Reshaping a nanobody against a SpoIIAA-like protein

The surface this nanobody covers is a strip of beta strand flanked by helices, on a SpoIIAA-like protein from Pontibacter. It mixes aromatic and other nonpolar side chains with charged ones, and the strand offers backbone groups for hydrogen bonding.

The target sequence is: MDKQELRKSNGDVFFEAERATDNSFICVNWIGVQSLESIVMGGNLLLAMLRKQSCQTIVNNNHELVGPWEVGINFMAYKWAPEAKVLGVKFFAHILSYGIYGRSSFEAFAPLVKSFFEVASFEDESAAKTWAKVKAAPRKLNS

The starting nanobody, 113 residues long, is: QVQLQESGGGLVQPGGSLRLSCAASGTDFSDNGMGWYRQAPGKERELVASISSDGDTAYAESVEGRFTISRDNVKNTLYLQMNSLKPEDTAMYYCRDFYYGSWGQGTQVTVSS

Folding the sequences together gives this model.
């Protein structure tokens, strides 16, 4: 489906979101250093995409994210996640950034959202997308 | 730290069955999603089956109807019942804790006549 992106004033992309063709997931990429404002903008764009067409699974890719993102955790956990759950999100695949902050930021975030989604962590995008596809089409026990 | 120990692999004829086990320690097992992956020679590791903390299961299309994932939250053990095995199921099978991202060492399953 459609690819969406957000840019800083200097033209650098800081957030990308793309819906899989079969709607099995929406993959988002956070690029570079993030501020509270940039996280709020990306999170709200993702909610807008979910309002247009629901999707049960988010693949959140932090490979290109630089530095800590803990400044945005309260927004993502207490504003974004409850709304995403209402919009039908059930599964959240998190792809850790390469730096030392990736796991620590994830460990601060994940416990806060486990009540809304099944959360999984991955080191690579291929593993996360494969997990997302398997979750999107359960045959028997979906509840 | 999370430790995962697979067992139950072996050599089996086509049409046969095996039950894999994965003992978990150092994790909040009942709180986390778990899964089985497999890796055949020359191929990438693929997700075979997953089970959520609430017991919801999902399967790769290639194993749907033949494999059953289950968990015992008292024994902190994950299972994969594999029935109607085919030569293409031959692979190293790995247990994974999805929350921590931890892997077991793998157990070999070989299906040959």
């Amino acid at each position: 489906m459609d690819k969406q992106e957000l840019r800083k004033s200097n033209g650098d992309v800081f957030f990308e979101a793309e819906r899989a063709t079969d709607n099995s997931f929406i993959c988002v990429n956070w690029i570079g250093v993030q501020s509270l404002e940039s996280i709020v903008m990306g999170g709200n764009l993702l909610l807008a995409m979910l309002r247009k067409q629901s999707c049960q699974t988010i693949v959140n890719n932090n490979h290109e994210l630089v530095g800590p993102w803990e400044v945005g955790i309260n927004f993502m956990a207490y504003k974004w996640a409850p709304e995403a759950k209402v919009l039908g999100v059930k599964f959240f695949a998190h792809i850790l950034s390469y730096g030392i902050y990736g796991r620590s930021s994830f460990e601060a975030f994940a416990p806060l959202v486990k009540s809304f989604f099944e959360v999984a962590s991955f080191e690579d995008e291929s593993a996360a997308k494969t997990w997302a596809k398997v979750k999107a089409a359960p045959r028997k026990l979906n509840s | 730290q999370v430790q995962l120990q697979e067992s139950g692999g072996g050599l089996v004829q086509p049409g046969g069955s095996l039950r894999l086990s994965c003992a978990a320690s150092g994790t909040d097992f009942s709180d986390n999603g778990m899964g089985w992956y497999r890796q055949a020679p020359g191929k990438e590791r693929e997700l075979v089956a997953s089970i959520s903390s609430d017991g919801d299961t999902a399967y790769a299309e290639s194993v749907e109807g033949r494999f059953t994932i289950s968990r015992d939250n008292v024994k902190n053990t994950l299972y994969l019942q594999m029935n109607s095995l085919k030569p293409e199921d031959t692979a190293m099978y790995y247990c994974r804790d999805f929350y921590y991202g931890s892997w077991g060492q793998g157990t070999q399953v070989t299906v040959s006549s």

Numbering runs sequentially along each chain, without an antibody scheme. At the start, the binder's CDR3 lies along target residues A120 to F122, CDR1 reaches K114, and CDR2 and the framework meet the helix carrying W131, V134 and K135.

All structures and effects here come from computation, not experiment. Each trial mutates the baseline, the best design so far. Mutated positions belong to the binder, and the partners named for them belong to the target.

Could F98W weaken the interaction with the target?

Result: Yes, it is predicted to weaken it greatly. In CDR3, F98 rests against A120, F122 and W131, and its backbone hydrogen-bonds to that of S121. With tryptophan, no reliable complex emerges, perhaps because the larger ring overfills this nonpolar site.

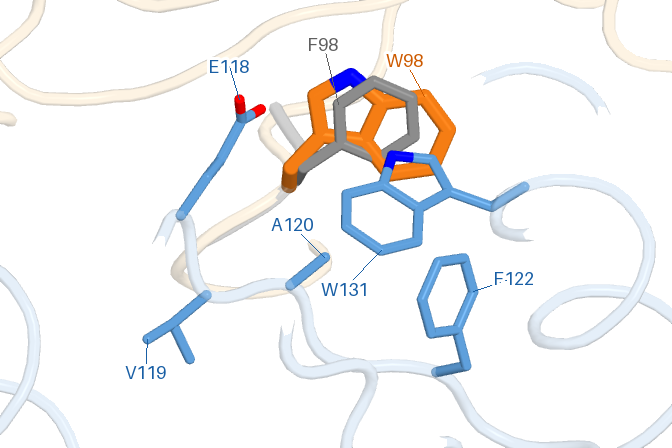
F98W near target A120, F122 and W131, with the old side chain gray, the new one orange and target residues blue. Each close-up shows one of several predicted models, with close polar atoms joined by dashes; some don't hold up in repeat predictions, and the text doesn't count them.

What is Y59L likely to do to binding?

Result: Likely next to nothing. Tyrosine and leucine at this CDR2 position both only graze V134, so there seems to be little to gain or lose. The baseline keeps Y59.

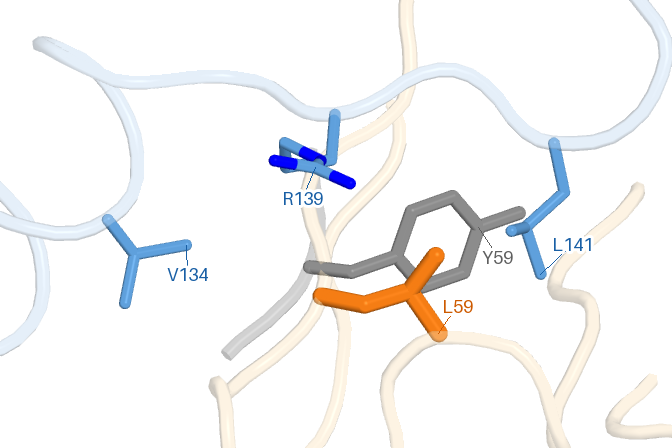
Y59L near target V134 and R139.

How would you summarise the binding consequence of R96W?

Result: Predicted binding is essentially unaltered. Like the CDR3 arginine it replaces, tryptophan hydrogen-bonds to the S121 backbone and leans on F122, and it also touches E123. Binder Y37 and L47 gain contacts with A127 and T130, while binder N32 loses its bond to K114. These changes may cancel out, and R96 stays.

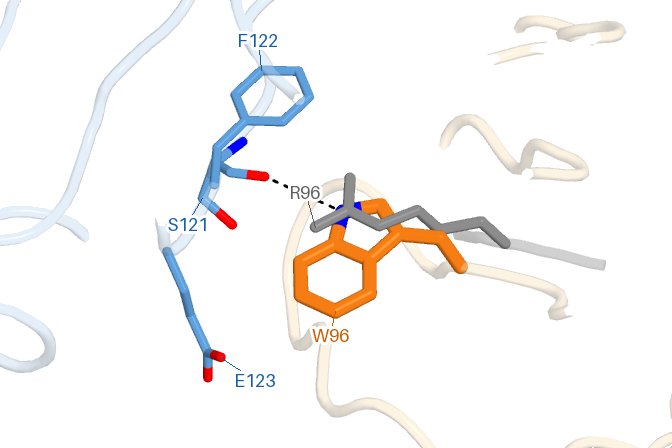
R96W beside target S121, F122 and E123.

How does binding shift, if at all, with F98I and Y99S?

Result: It shifts far downward in the prediction. The pair removes both the ring at F98 and the neighbouring tyrosine that covers A110 and K114. No convincing bound arrangement remains. Lost nonpolar surface is a plausible cause, though the two effects cannot be separated.

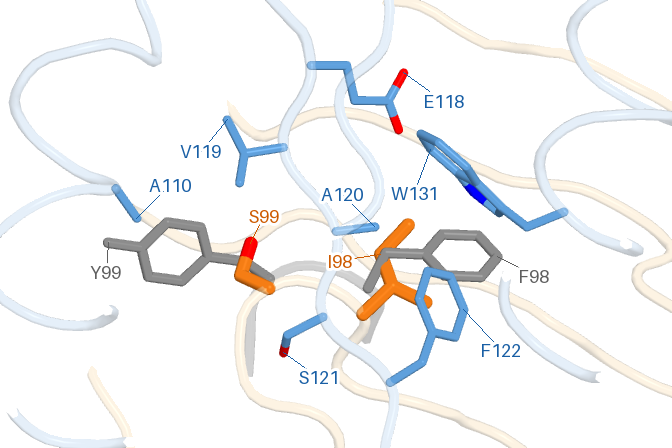
F98I and Y99S with target A110, A120, F122 and W131.

Could T57A weaken the interaction?

Result: Unlikely; it is predicted to strengthen it. T57 in CDR2 has no consistent partner, whereas the backbone of A57 hydrogen-bonds to R139. Trimming the branched side chain may let the main chain approach this target loop. T57A enters the baseline.

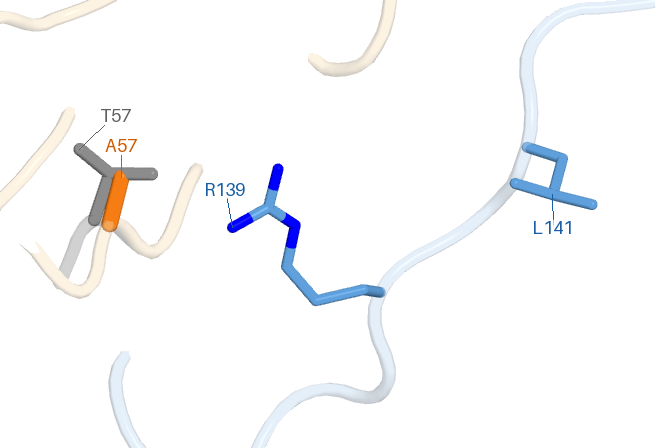
T57A near target R139 and L141.

What is Y100T likely to do to binding?

Result: Likely enhance it. The CDR3 tyrosine only brushes R103 and S121, and threonine only brushes S121, so the contacts do not explain the gain. Y100T is carried forward.

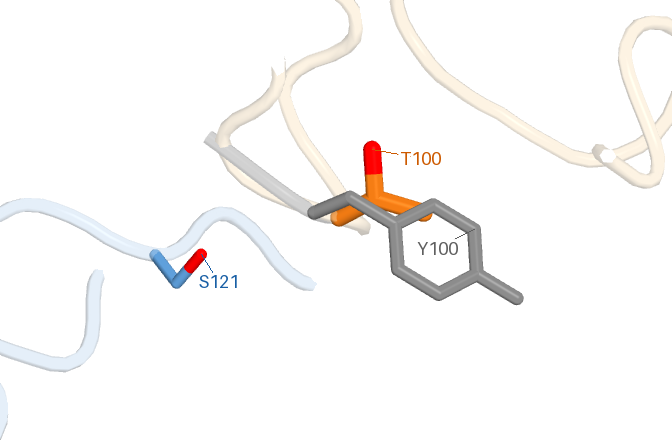
Y100T beside target S121.

What is the binding consequence of D31E with G33S?

Result: Predicted binding is reduced. In CDR1, position 31 goes from a marginal contact to a backbone hydrogen bond with K114, and serine packs and hydrogen-bonds against E118, which glycine hardly reaches. Binder R96 gains a salt bridge to E123 and F98 a bond to S121, while Y99 loses V119. The mostly added contacts leave the decline unexplained, and the pair is dropped.

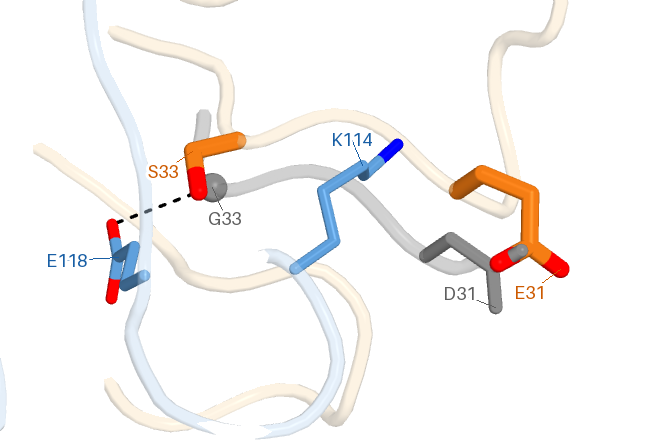
D31E and G33S with target K114 and E118.

Can you tell how binding shifts with N32L and T100Q?

Result: It is expected to fall sharply. Leucine cannot make the side-chain hydrogen bond that N32 in CDR1 offers K114, and it finds no steady replacement contact. Q100 gains a backbone bond to R103, but binder Y99 leaves V119. The lost polar link may matter, although neither mutation is tested alone.

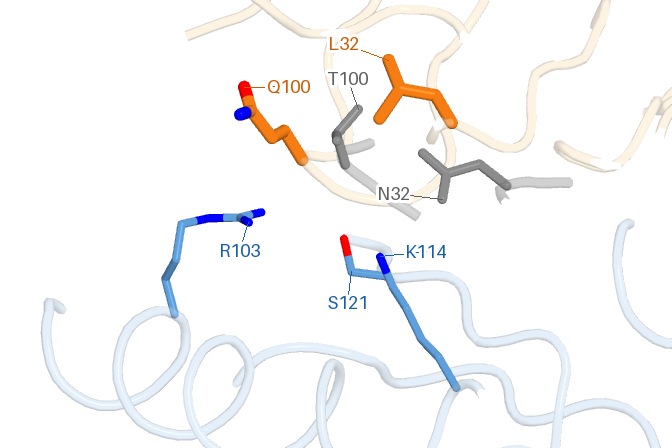
N32L and T100Q with target R103, K114 and S121.

Could G33S with Y99F weaken the interaction?

Result: Unlikely; the model has it strengthening. S33 again packs and hydrogen-bonds against E118. Where Y99 covers A110, K114 and V119, phenylalanine lies along F106, E107, A110 and P111, keeping the backbone bond to S121 and adding one to R103. Shedding the hydroxyl may help the ring settle against this helix.

Elsewhere in the binder, S50 bonds to W131, S52 meets E118, and R96 trades packing on F122 for a salt bridge to E123. Both mutations join the baseline, and the credit belongs to the pair.

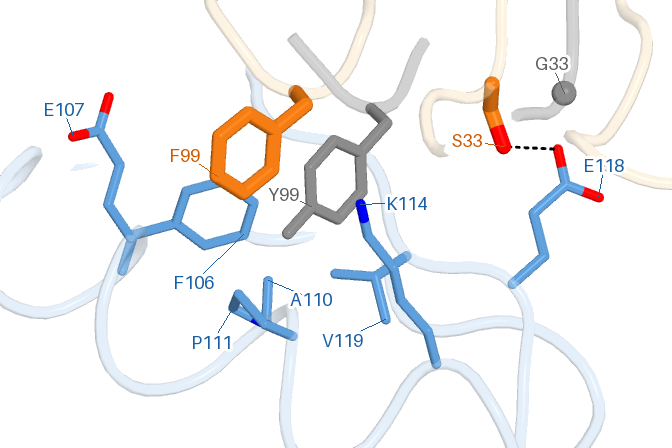
G33S and Y99F with target F106, E107, A110, P111 and E118.

What are S50D and S52A likely to do to binding?

Result: Likely diminish it a great deal. S50 in CDR2 hydrogen-bonds to W131 and K135. Aspartate keeps the first bond and forms a salt bridge with K135, but it also puts a negative charge near E118. A52 largely lets go of E118, and binder F99 loses R103 and E107 while touching K114. Repulsion and lost packing could together outweigh the salt bridge, so both serines stay.

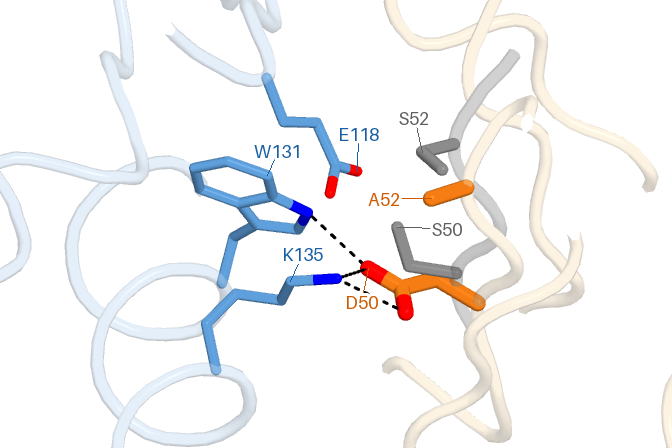
S50D and S52A with target E118, W131 and K135.

How would you sum up the effect of A57I on binding?

Result: Reduced binding is predicted. Isoleucine, branched like the original threonine, loses the backbone bond to R139. The binder appears to shift: Y37 and E44 find new hydrogen bonds, but D56 nears the like-charged E118, and S33, S50 and F99 each lose a contact. Bulk here probably disturbs the wider fit, and alanine stays.

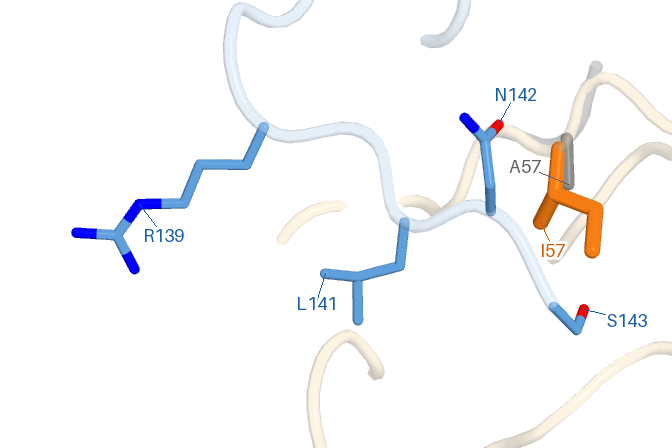
A57I near target R139 and L141.

Does binding shift with S50Y and G101Y?

Result: It shifts steeply downward in the model, which cannot place the binder with confidence. Large rings replace the serine bonded to W131 and K135 and the CDR3 glycine that skirts R103, S121 and E123. Crowding at either site could be responsible.

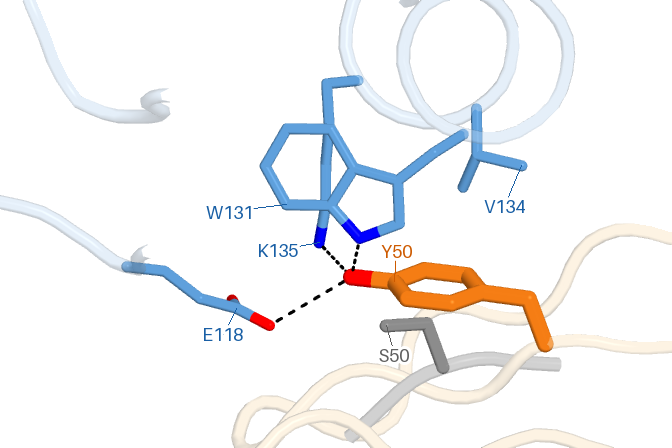
S50Y with target E118, W131 and K135.

Could S33Q weaken the interaction?

Result: Yes, it likely weakens it severely. Serine fits against E118 and hydrogen-bonds to it. Glutamine can form hydrogen bonds too, yet it yields no dependable complex, which suggests that the space suits only a short side chain.

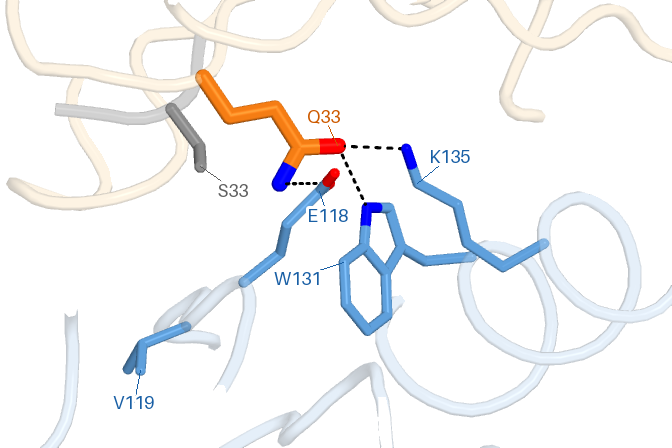
S33Q with target E118, V119 and W131.

What is G101D likely to do to binding?

Result: Likely diminish it substantially. Glycine makes only glancing contacts, while aspartate brings a negative charge close to E123. Binder R96 loses its salt bridge to that glutamate and T100 its backbone bond to R103. Added packing on F122 and K114 does not appear to offset the probable repulsion.

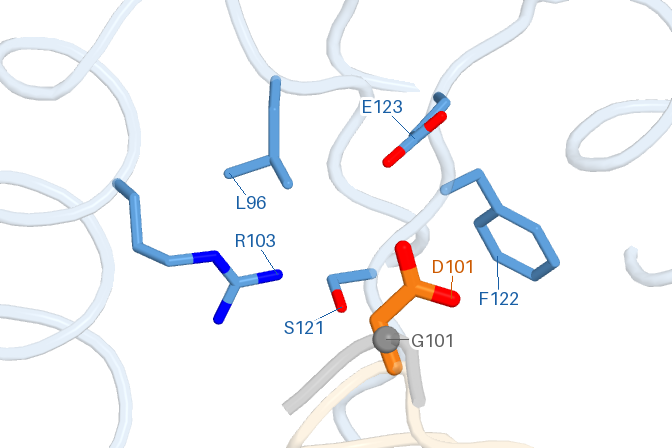
G101D with target R103, S121 and E123.

What is the binding consequence of R96F with T100D?

Result: Predicted binding is greatly reduced. Phenylalanine packs on F122 but can supply neither arginine's hydrogen bond to S121 nor its salt bridge to E123. D100 keeps the backbone bond to R103 and adds a salt bridge with it. Binder Y37 and E44 gain contacts, while S33 and S52 lose packing on E118 and S50 loses its bond to W131.

The earlier, neutral R96W kept the S121 bond, hinting that a hydrogen-bond donor matters here, though T100D may share the blame.

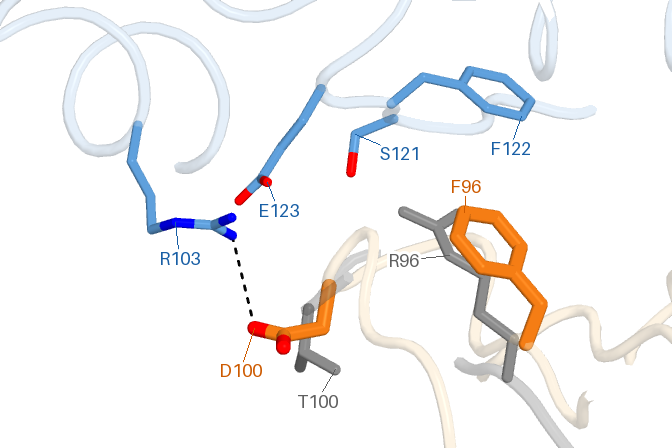
R96F and T100D with target R103, S121, F122 and E123.

Can you tell how binding shifts with R96N and G101Q?

Result: It is predicted to drop a long way, with no credible bound pose. Asparagine is uncharged and probably too short to reproduce arginine's links to S121 and E123, while glutamine adds bulk where glycine had none. Either could account for the loss.

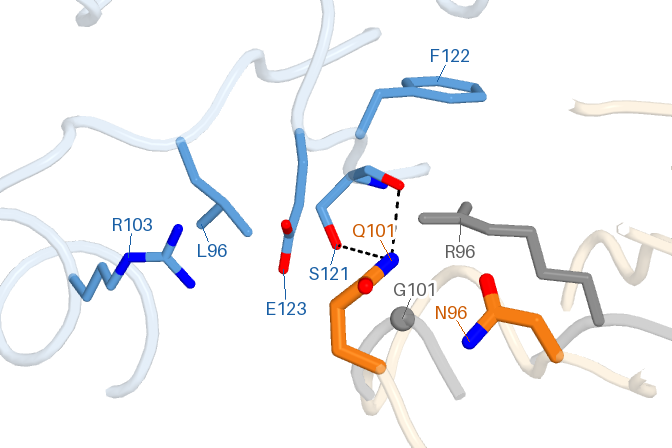
R96N and G101Q with target R103, S121 and E123.

Could A57N weaken the interaction?

Result: Yes, it likely does. Asparagine keeps alanine's backbone bond to R139, and binder F99 gains contact with K114, so the contacts offer no clear reason. Alanine has now outperformed threonine, isoleucine and asparagine, suggesting that small size counts beyond the bond itself.

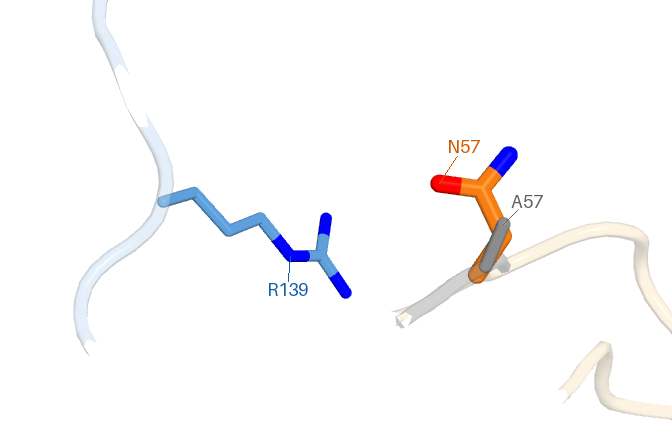
A57N beside target R139.

What is S50G likely to do to binding?

Result: Likely diminish it greatly. Glycine removes the hydroxyl available for bonding to W131 and K135, and no trustworthy complex is found. Lost bonds or a looser backbone could explain this, and the serine stays.

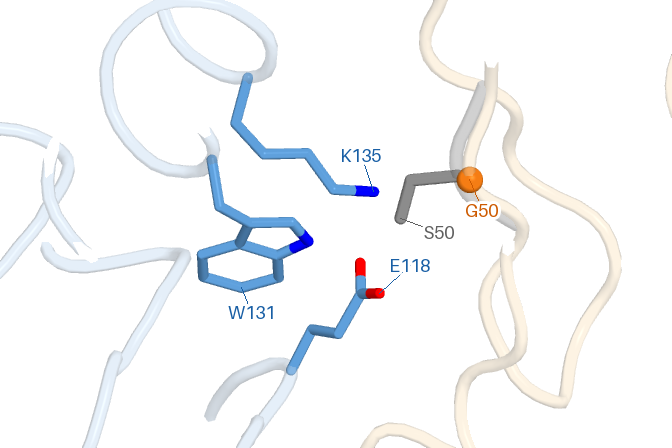
S50G laid onto the earlier design's pose, with target E118, W131 and K135.

The best design overall carries G33S, T57A, Y99F and Y100T. It is predicted to bind far better than the starting nanobody, with a confidently modelled interface.

Its sequence is: QVQLQESGGGLVQPGGSLRLSCAASGTDFSDNSMGWYRQAPGKERELVASISSDGDAAYAESVEGRFTISRDNVKNTLYLQMNSLKPEDTAMYYCRDFFTGSWGQGTQVTVSS

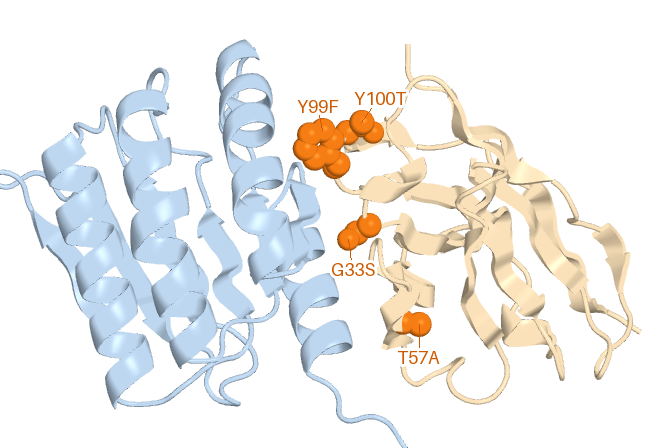
The final complex, with the target pale blue, the binder pale orange and side chains that differ from the start as orange spheres.

So what does this target want from a binder? The predictions favor a CDR3 that hydrogen-bonds along target S121, with phenylalanine at binder position 98 against A120, F122 and W131. They favor another at 99 against the helix from F106 to P111, although that mutation only comes paired with G33S. Position 96 appears to need a long hydrogen-bond donor, with arginine also pairing with E123. Threonine is preferred to tyrosine at 100, and glycine is the best residue tried at 101.

Around this core, the predictions favor small side chains: binder serines at 33 and 52 against E118, serine at 50 for W131 and K135, and alanine at 57, whose backbone meets R139. In the final model, framework L47 also packs on W131 and V134, and E61 pairs with K140, though neither binder position is tested.

The changes to avoid, by these predictions, are extra bulk at binder positions 33, 57 and 98, loss of the serine at 50, and negative charge near target E118 or E123. A new salt bridge is not enough on its own: several variants gain one and are still predicted to bind less well.